# A minibinder for a nucleoside/nucleotide kinase family protein

The starting design is a 64-residue minibinder that lays its second and third helices against a nucleoside/nucleotide kinase family protein from the Terrabacteria group. All structures and effects described here are computed predictions, with no binding measurements behind them.

Target sequence: MGRVEQHLGGSDADAVVRSLADELLAALDASSGRFLLGITGPPGAGKSTLAGALAAAVGERCGAGVVVVAPLDGFHLSNETLDRLGLRSVKGAPRTFDAAAFAGSLRRLREEPPSTLLWPDFDRVAEATVPDAIPICPESRLVITEGNYLLLDQPWWREVRGLLDQVWYVDAPRDVLRRRLIERQIAGGRREEDAVRHVDESDLPNAELVARTRALADRVIRP

Starting binder: MFTIDDMSPEAQREFLRLLDRARRSEGYERTALRYEMEFLALANGATDEDFYHLMLEFEAERAR

Backbone model:
């Protein structure tokens, strides 16, 4: 499968989403099974926005129950666990997620389609996982999982790519990522100095790590 | 290659106890037990790659 680059800018964004949705619908028509799409890319790139737009476009055509978004964010390790491991200061890094549980849940989606699987989500205000938040029903033919590390070659993450039918990479310029991430931190209540430090010392290093996986994606999407 | 024998005898016993409990557990309890096992292995000189490899080996033994 060759890599394809597409841009999500300007007035053409809706047309690009519709075109991508058409491709997903064609893939669903070609198979009787479940299609697992990964949307990856650095923090701040717009992964959640694309995942939501695709889910809406597919759901509009085929019914809302046919597609579901299953985010990585619900697999954050608890702050208590991070403190025990000495990893609290790097929350958001690959080791601060339960990658083994994430890979295991993807494996269940591929192998256990007849039953409803409950997928976790993440509460940004509480900074905590919400267990069993997202039902993935047997009729869900398209599952879109989105997260930073879907193509990473590290323990447990290494298993993820083989569980997905395709992985798309959402790209954005570094300066755009930095501005968005700082604004997000400030909007979440951080002081500006702390927000800048967190972004420069944690989010951007994580973005650089993720950027190294870009070449492994089946498609690159640029805003 | 790091193996369970590289841990102290006390850590070996605790690791195997946690493994047995994890195998009988599901969901968040299994996840919590896996973190306890990882913490124990790291405290005994394993890297995260070593722990990953060790867990894969125990899964292979179970499947035999």
């Amino acid at each position: 499968m060759g890599r394809v680059e597409q841009h999500l800018g300007g007035s053409d964004a809706d047309a690009v989403v519709r075109s991508l949705a058409d491709e997903l619908l064609a893939a669903l028509d070609a198979s009787s099974g479940r299609f697992l799409l990964g949307i990856t890319g650095p923090p701040g790139a717009g992964k959640s926005t694309l995942a939501g737009a695709l889910a809406a476009a597919v759901g509009e055509r085929c019914g809302a129950g046919v597609v579901v978004v299953a985010p990585l964010d619900g697999f954050h390790l608890s702050n208590e666990t991070l403190d025990r491991l000495g990893l609290r200061s790097v929350k958001g890094a690959p080791r601060t997620f339960d990658a083994a549980a994430f890979a295991g849940s993807l494996r269940r989606l591929r192998e256990e389609p007849p039953s409803t699987l409950l997928w976790p989500d993440f509460d940004r205000v509480a900074e905590a996982t919400v267990p069993d938040a997202i039902p993935i029903c047997p009729e869900s033919r398209l599952v879109i999982t989105e997260g930073n590390y879907l193509l990473l070659d590290q323990p447990w993450w290494r298993e993820v790519r083989g569980l997905l039918d395709q992985v798309w990479y959402v790209d954005a310029p570094r300066d755009v990522l930095r501005r968005r991430l700082i604004e997000r931190q400030i909007a979440g209540g951080r002081r500006e100095e702390d927000a800048v430090r967190h972004v420069d010392e944690s989010d951007l290093p994580n973005a650089e790590l993720v950027a190294r996986t870009r070449a492994l994606a089946d498609r690159v999407i640029r805003p | 290659m790091f193996t369970i024998d590289d841990m102290s005898p006390e850590a070996q016993r605790e690791f195997l106890r946690l493994l047995d409990r994890a195998r009988r557990s599901e969901g968040y309890e299994r996840t919590a037990l896996r973190y306890e096992m990882e913490f124990l292995a790291l405290a005994n000189g394993a890297t995260d790659e070593d722990f990953y490899h060790l867990m894969l080996e125990f899964e292979a033994e179970r499947a035999r």

On binder helix 2, Tyr28 rests on the target's Pro131 and Phe39 on its Leu85, while Thr31, Arg34 and Tyr35 gather around its Asp98. On helix 3, Glu49, Tyr52 and Met55 meet a target patch formed by Pro155, Trp156, Arg158 and Glu159. Each round alters the incumbent, the best design so far, and is judged against it.

## Round 1: Tyr35Asn

The binder's Tyr35 packs against target Leu77, Thr81 and Asp98 and hydrogen-bonds to Asp98. With asparagine in its place, the design ranks worse. No reliable pose emerges, which suggests that this arrangement of helix 2 depends on the ring's bulk and reach.

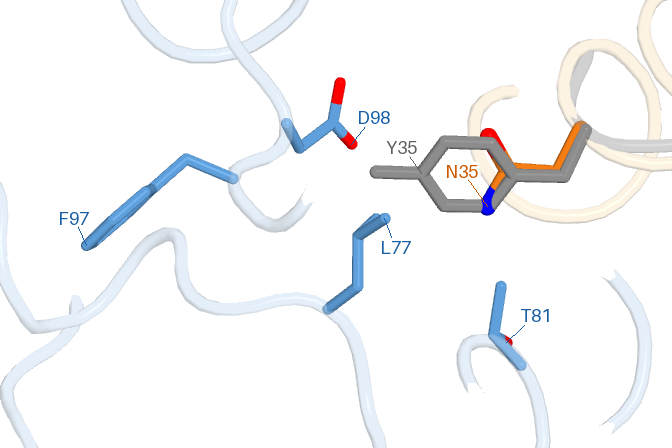
Tyr35Asn overlaid on the earlier pose near Leu77, Thr81, Phe97 and Asp98, with the old side chain gray, the new one orange and target residues blue. Only one of the repeated predictions is pictured each time, with dashes for its possible hydrogen bonds; the text counts only contacts that most of the models share.

## Round 2: Tyr52Phe and Leu56Met

Tyr52 lies on target Pro155, Trp156 and Glu159 and hydrogen-bonds to Glu159, which Leu56 only grazes. Predicted binding is weaker, and the binder's placement becomes uncertain. Losing the tyrosine hydroxyl is a plausible cause, though the two changes cannot be separated.

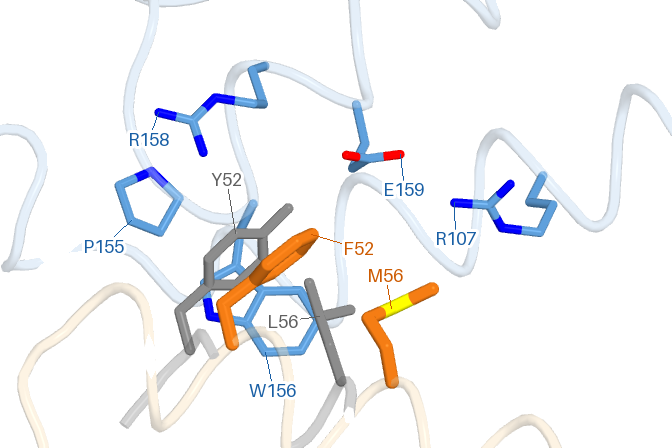
Tyr52Phe and Leu56Met with target Arg107, Pro155, Trp156, Arg158 and Glu159.

## Round 3: Tyr35Met and Glu49Met

Tyr35 again starts against target Leu77, Thr81 and Asp98, while Glu49 touches Pro155 and forms a salt bridge with Arg158. The pair is computed to be unfavorable, leaving no dependable pose. Methionine can replace neither the hydroxyl nor the charge, and either loss could be responsible.

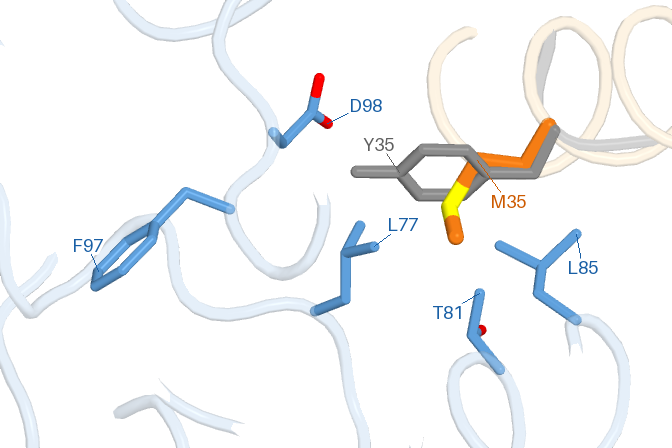
Tyr35Met overlaid on the earlier pose near target Leu77, Thr81, Leu85, Phe97 and Asp98.

## Round 4: Tyr28Asn

Tyr28, on helix 2, leans on the target's loop residue Pro131. The variant ranks far better and becomes the incumbent.

Asn28 packs against target Leu77 and Thr81 and hydrogen-bonds to Thr81 and to both the side chain and backbone of Ser78. Its compact amide, both donor and acceptor, appears well suited to this polar spot. Nearby, the binder's Glu29 gains a salt bridge with target Arg84, although its Arg21 also approaches that positive charge. Thr31 takes over contact with target Leu77 from Tyr35.

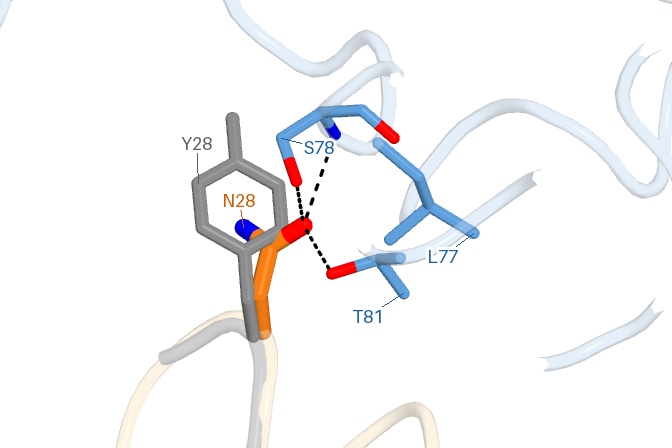
Tyr28Asn with target Leu77, Ser78 and Thr81, the old binder overlaid on the new pose.

## Round 5: Glu38Arg

In the incumbent, Glu38 of helix 2 forms a salt bridge with target Arg95. Reversing its charge is predicted to diminish binding sharply. No convincing pose remains, probably because an attraction that supports this arrangement becomes a repulsion.

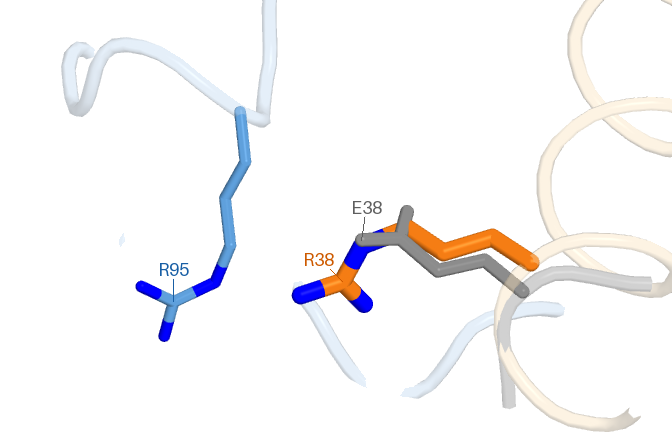
Glu38Arg beside target Arg95.

## Round 6: Phe51Ser

Phe51, on helix 3, just brushes target Trp156. The serine version ranks lower. Ser51 makes no lasting target contact, and although the binder's Glu38, Leu56 and Glu59 now reach Trp156, Glu49 leaves Pro155. The ring may help position the helix, but the contacts alone do not explain the decline.

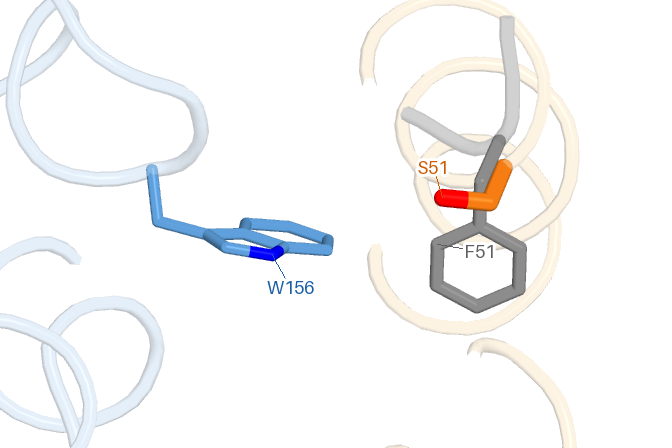
Phe51Ser beside target Trp156.

## Round 7: Tyr52Arg and Glu59Tyr

Tyr52 covers target Pro155 and Trp156 and hydrogen-bonds to Glu159, whereas Glu59 has no consistent partner. Predicted binding is much weaker, with no trustworthy pose. Arginine might fit the nonpolar patch poorly or be repelled by target Arg158, but Tyr59 could share the blame.

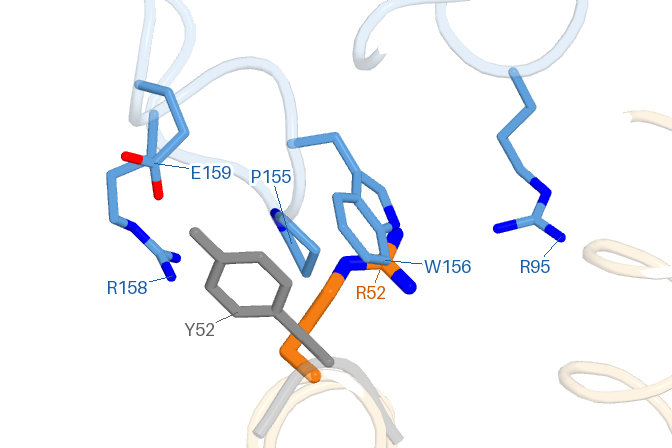
Tyr52Arg overlaid on the earlier pose near target Arg95, Pro155, Trp156, Arg158 and Glu159.

## Round 8: Phe39Val

Phe39 now only skims target Leu85 and Arg95. With valine the ranking is essentially unchanged, and the incumbent stays. Val39 has no persistent target contact, and the binder's Glu49 slips off Pro155. The large ring apparently contributes little in this pose.

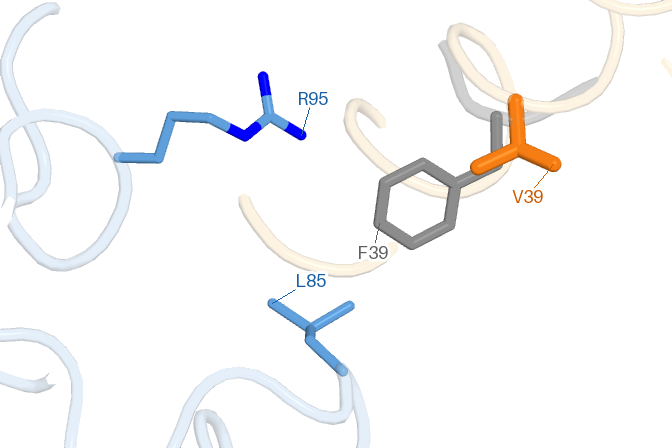
Phe39Val with target Leu85 and Arg95.

## Round 9: Arg34Trp

In the incumbent, Arg34 of helix 2 packs against target Trp156. Tryptophan here is computed to be unfavorable. The new ring touches both Trp156 and Ala100, the binder's Arg30 gains a salt bridge with target Asp98, and its Arg21 moves away from Arg84. These all look helpful, so the contacts leave the result unexplained.

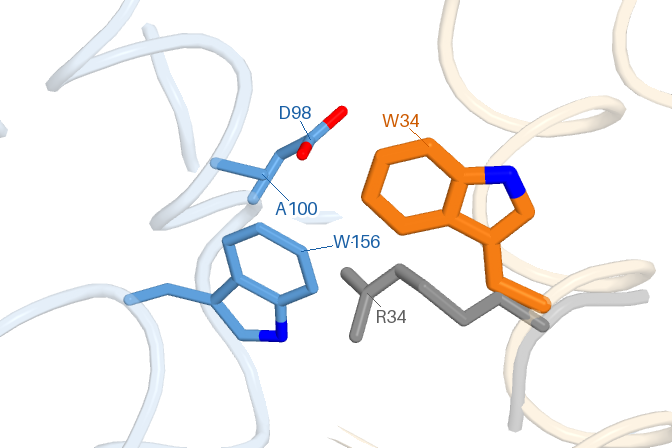
Arg34Trp with target Asp98, Ala100 and Trp156.

## Round 10: Thr31Lys

Thr31 sits against target Leu77 and Asp98, hydrogen-bonding to the latter. The lysine variant ranks far lower and cannot be placed with confidence. Although its charge complements aspartate, lysine is probably too long for a site that threonine fits closely.

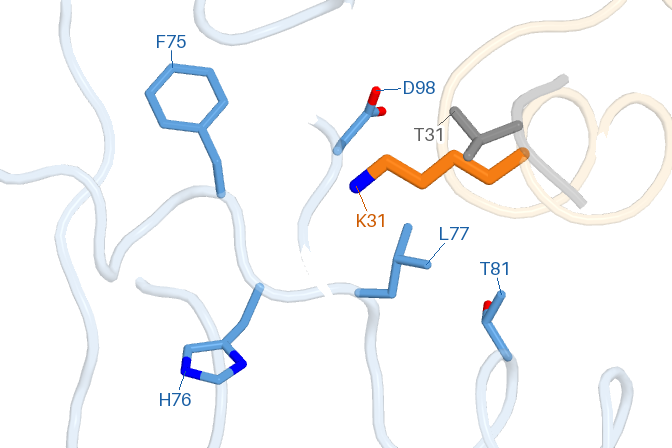
Thr31Lys overlaid on the earlier pose near target Phe75, His76, Leu77, Thr81 and Asp98.

## Round 11: Phe39Val and Leu56Lys

Phe39 has only glancing contact with target Leu85 and Arg95, and Leu56 has no regular partner. Together the changes are predicted to boost binding, and both enter the incumbent.

Lys56 forms a salt bridge with target Glu159, while Val39 makes no sustained contact. Since Phe39Val alone was neutral on the same background, the gain most likely comes from the lysine and its new charge pair.

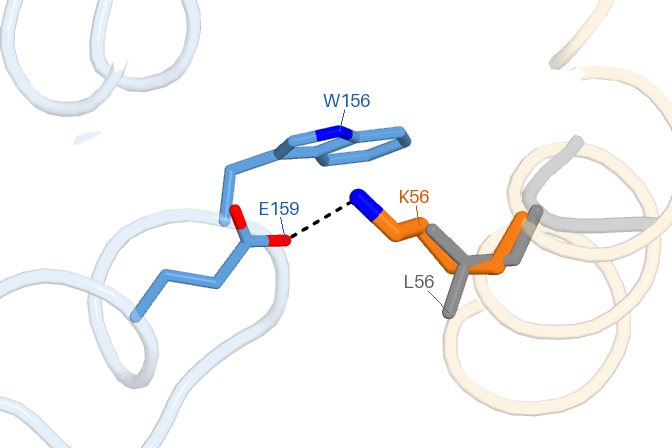
Leu56Lys with target Trp156 and Glu159.

## Round 12: Thr31Asn

Thr31 still packs against target Leu77 and Asp98, with a hydrogen bond to Asp98. This variant ranks far worse.

Asn31 keeps those contacts, but its neighbors suffer. The binder's Asn28 loses its packing on target Leu77 and a hydrogen bond to Ser78, and Tyr35 loses its bond to the backbone of target Arg95. The differently shaped side chain seems to unsettle helix 2 in this pose.

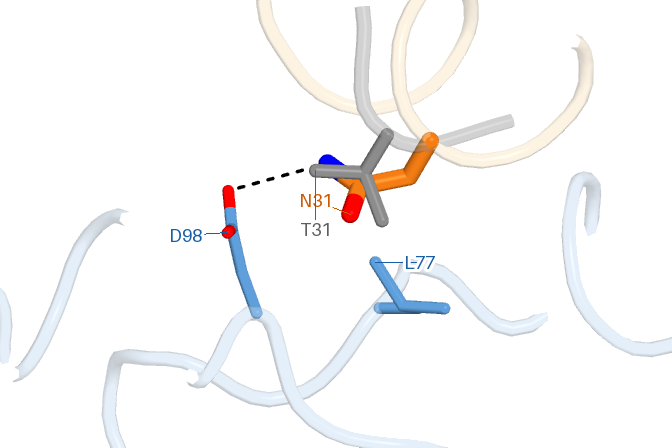
Thr31Asn with target Leu77 and Asp98.

## Round 13: Thr31Asn and Tyr35Asn

Thr31 holds target Leu77 and Asp98, while Tyr35 by now lies on Leu85, Leu87 and Arg95 and hydrogen-bonds to the Arg95 backbone. Predicted binding is stronger, and the double variant becomes the incumbent.

The pose shifts. Asn31 moves to target Ala101, and Asn35 supplies the hydrogen bond to Asp98. The binder's Arg34 regains its starting contacts, a salt bridge with Asp98 and packing on Ala100, while Val39 reaches target Arg84. Asn28 gives up Leu77 and Ser78.

Each change was unfavorable alone, although Tyr35Asn was tested on an earlier background. Removing the ring plausibly lets helix 2 settle where both asparagines fit.

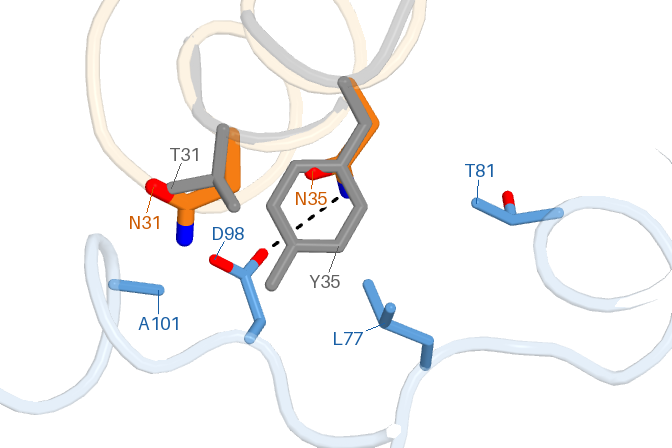
Tyr35Asn and Thr31Asn with target Leu77, Thr81, Asp98 and Ala101, the old binder overlaid on the new pose.

## Round 14: Glu49Arg

Glu49 touches target Pro155 and pairs with Arg158. Arginine here is computed to be strongly unfavorable, and no credible pose is found. Trading the salt bridge for two facing positive charges probably loosens helix 3's hold.

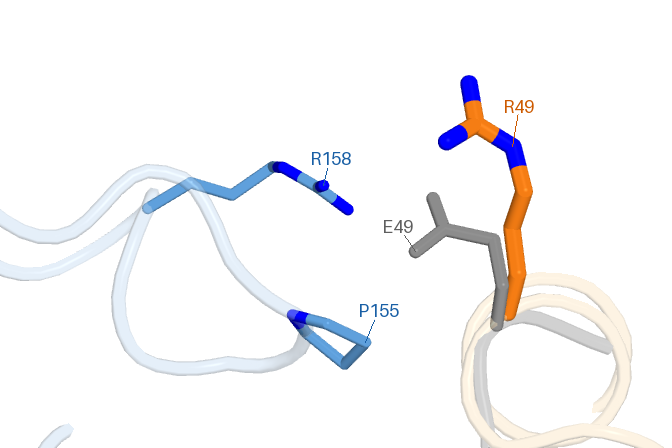
Glu49Arg overlaid on the earlier pose near target Pro155 and Arg158.

## Round 15: Glu38Arg

In the shifted pose, Glu38 makes only faint contact with target Leu85. The arginine variant ranks higher and takes over as incumbent.

Arg38 packs on Leu85 and hydrogen-bonds to the backbone of target Arg95, despite lying near that residue's positive charge. Unlike in round 5, there is no salt bridge to sacrifice, which may explain why the same change has the opposite effect.

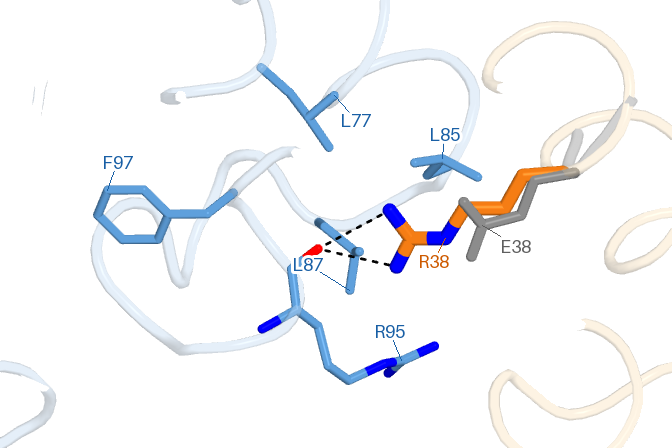
Glu38Arg with target Leu77, Leu85, Leu87, Arg95 and Phe97.

## Round 16: Arg38Tyr

Arg38 combines packing on target Leu85 with a hydrogen bond to the backbone of the like-charged Arg95. Tyrosine is predicted to diminish binding. It keeps the Leu85 contact but loses the hydrogen bond, which seems to matter more than relief from repulsion.

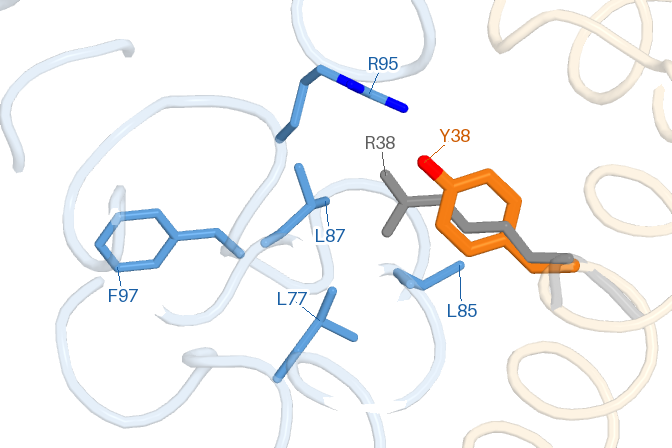
Arg38Tyr with target Leu77, Leu85, Leu87, Arg95 and Phe97.

## The final design

The best design is that of round 15, carrying Tyr28Asn, Thr31Asn, Tyr35Asn, Glu38Arg, Phe39Val and Leu56Lys. It ranks far better than the start, and its interface is predicted with confidence.

Final binder: MFTIDDMSPEAQREFLRLLDRARRSEGNERNALRNEMRVLALANGATDEDFYHLMKEFEAERAR

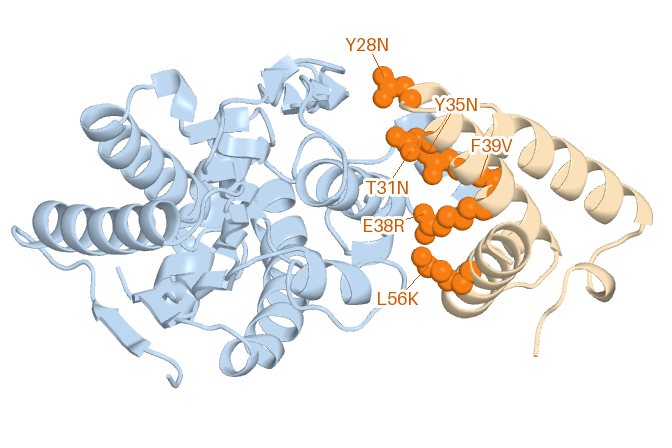
The final complex, with the target pale blue, the binder pale orange and side chains that differ from the start as orange spheres.

## What this target wants

On binder helix 2, the predictions favor compact asparagines at 31 and 35, introduced together, with Arg34 joining Asn35 at target Asp98. Position 38 suits arginine, which reaches Leu85 and the Arg95 backbone, provided a glutamate there is not already paired with Arg95. Valine suffices at 39. Asn28 brings a large predicted gain in the earlier pose, but its role after the shift is untested.

On helix 3, the favored arrangement has Tyr52 on the target's Pro155 and Trp156, its hydroxyl bonded to Glu159, and Met55 against Trp156. Complementary charges surround this patch and extend along the interface: binder Glu49 meets target Arg158, Lys56 meets Glu159, Asp48 meets Arg95, and helix 2's Glu36 meets Arg84.

In the backgrounds tested, the predictions disfavor reversing a charge in an existing salt bridge, lysine at 31, aromatic replacements at 34 or 38, and serine at 51. Both paired changes that remove Tyr52 also rank lower. These preferences depend on the pose, so a change deserves another look once helix 2 moves.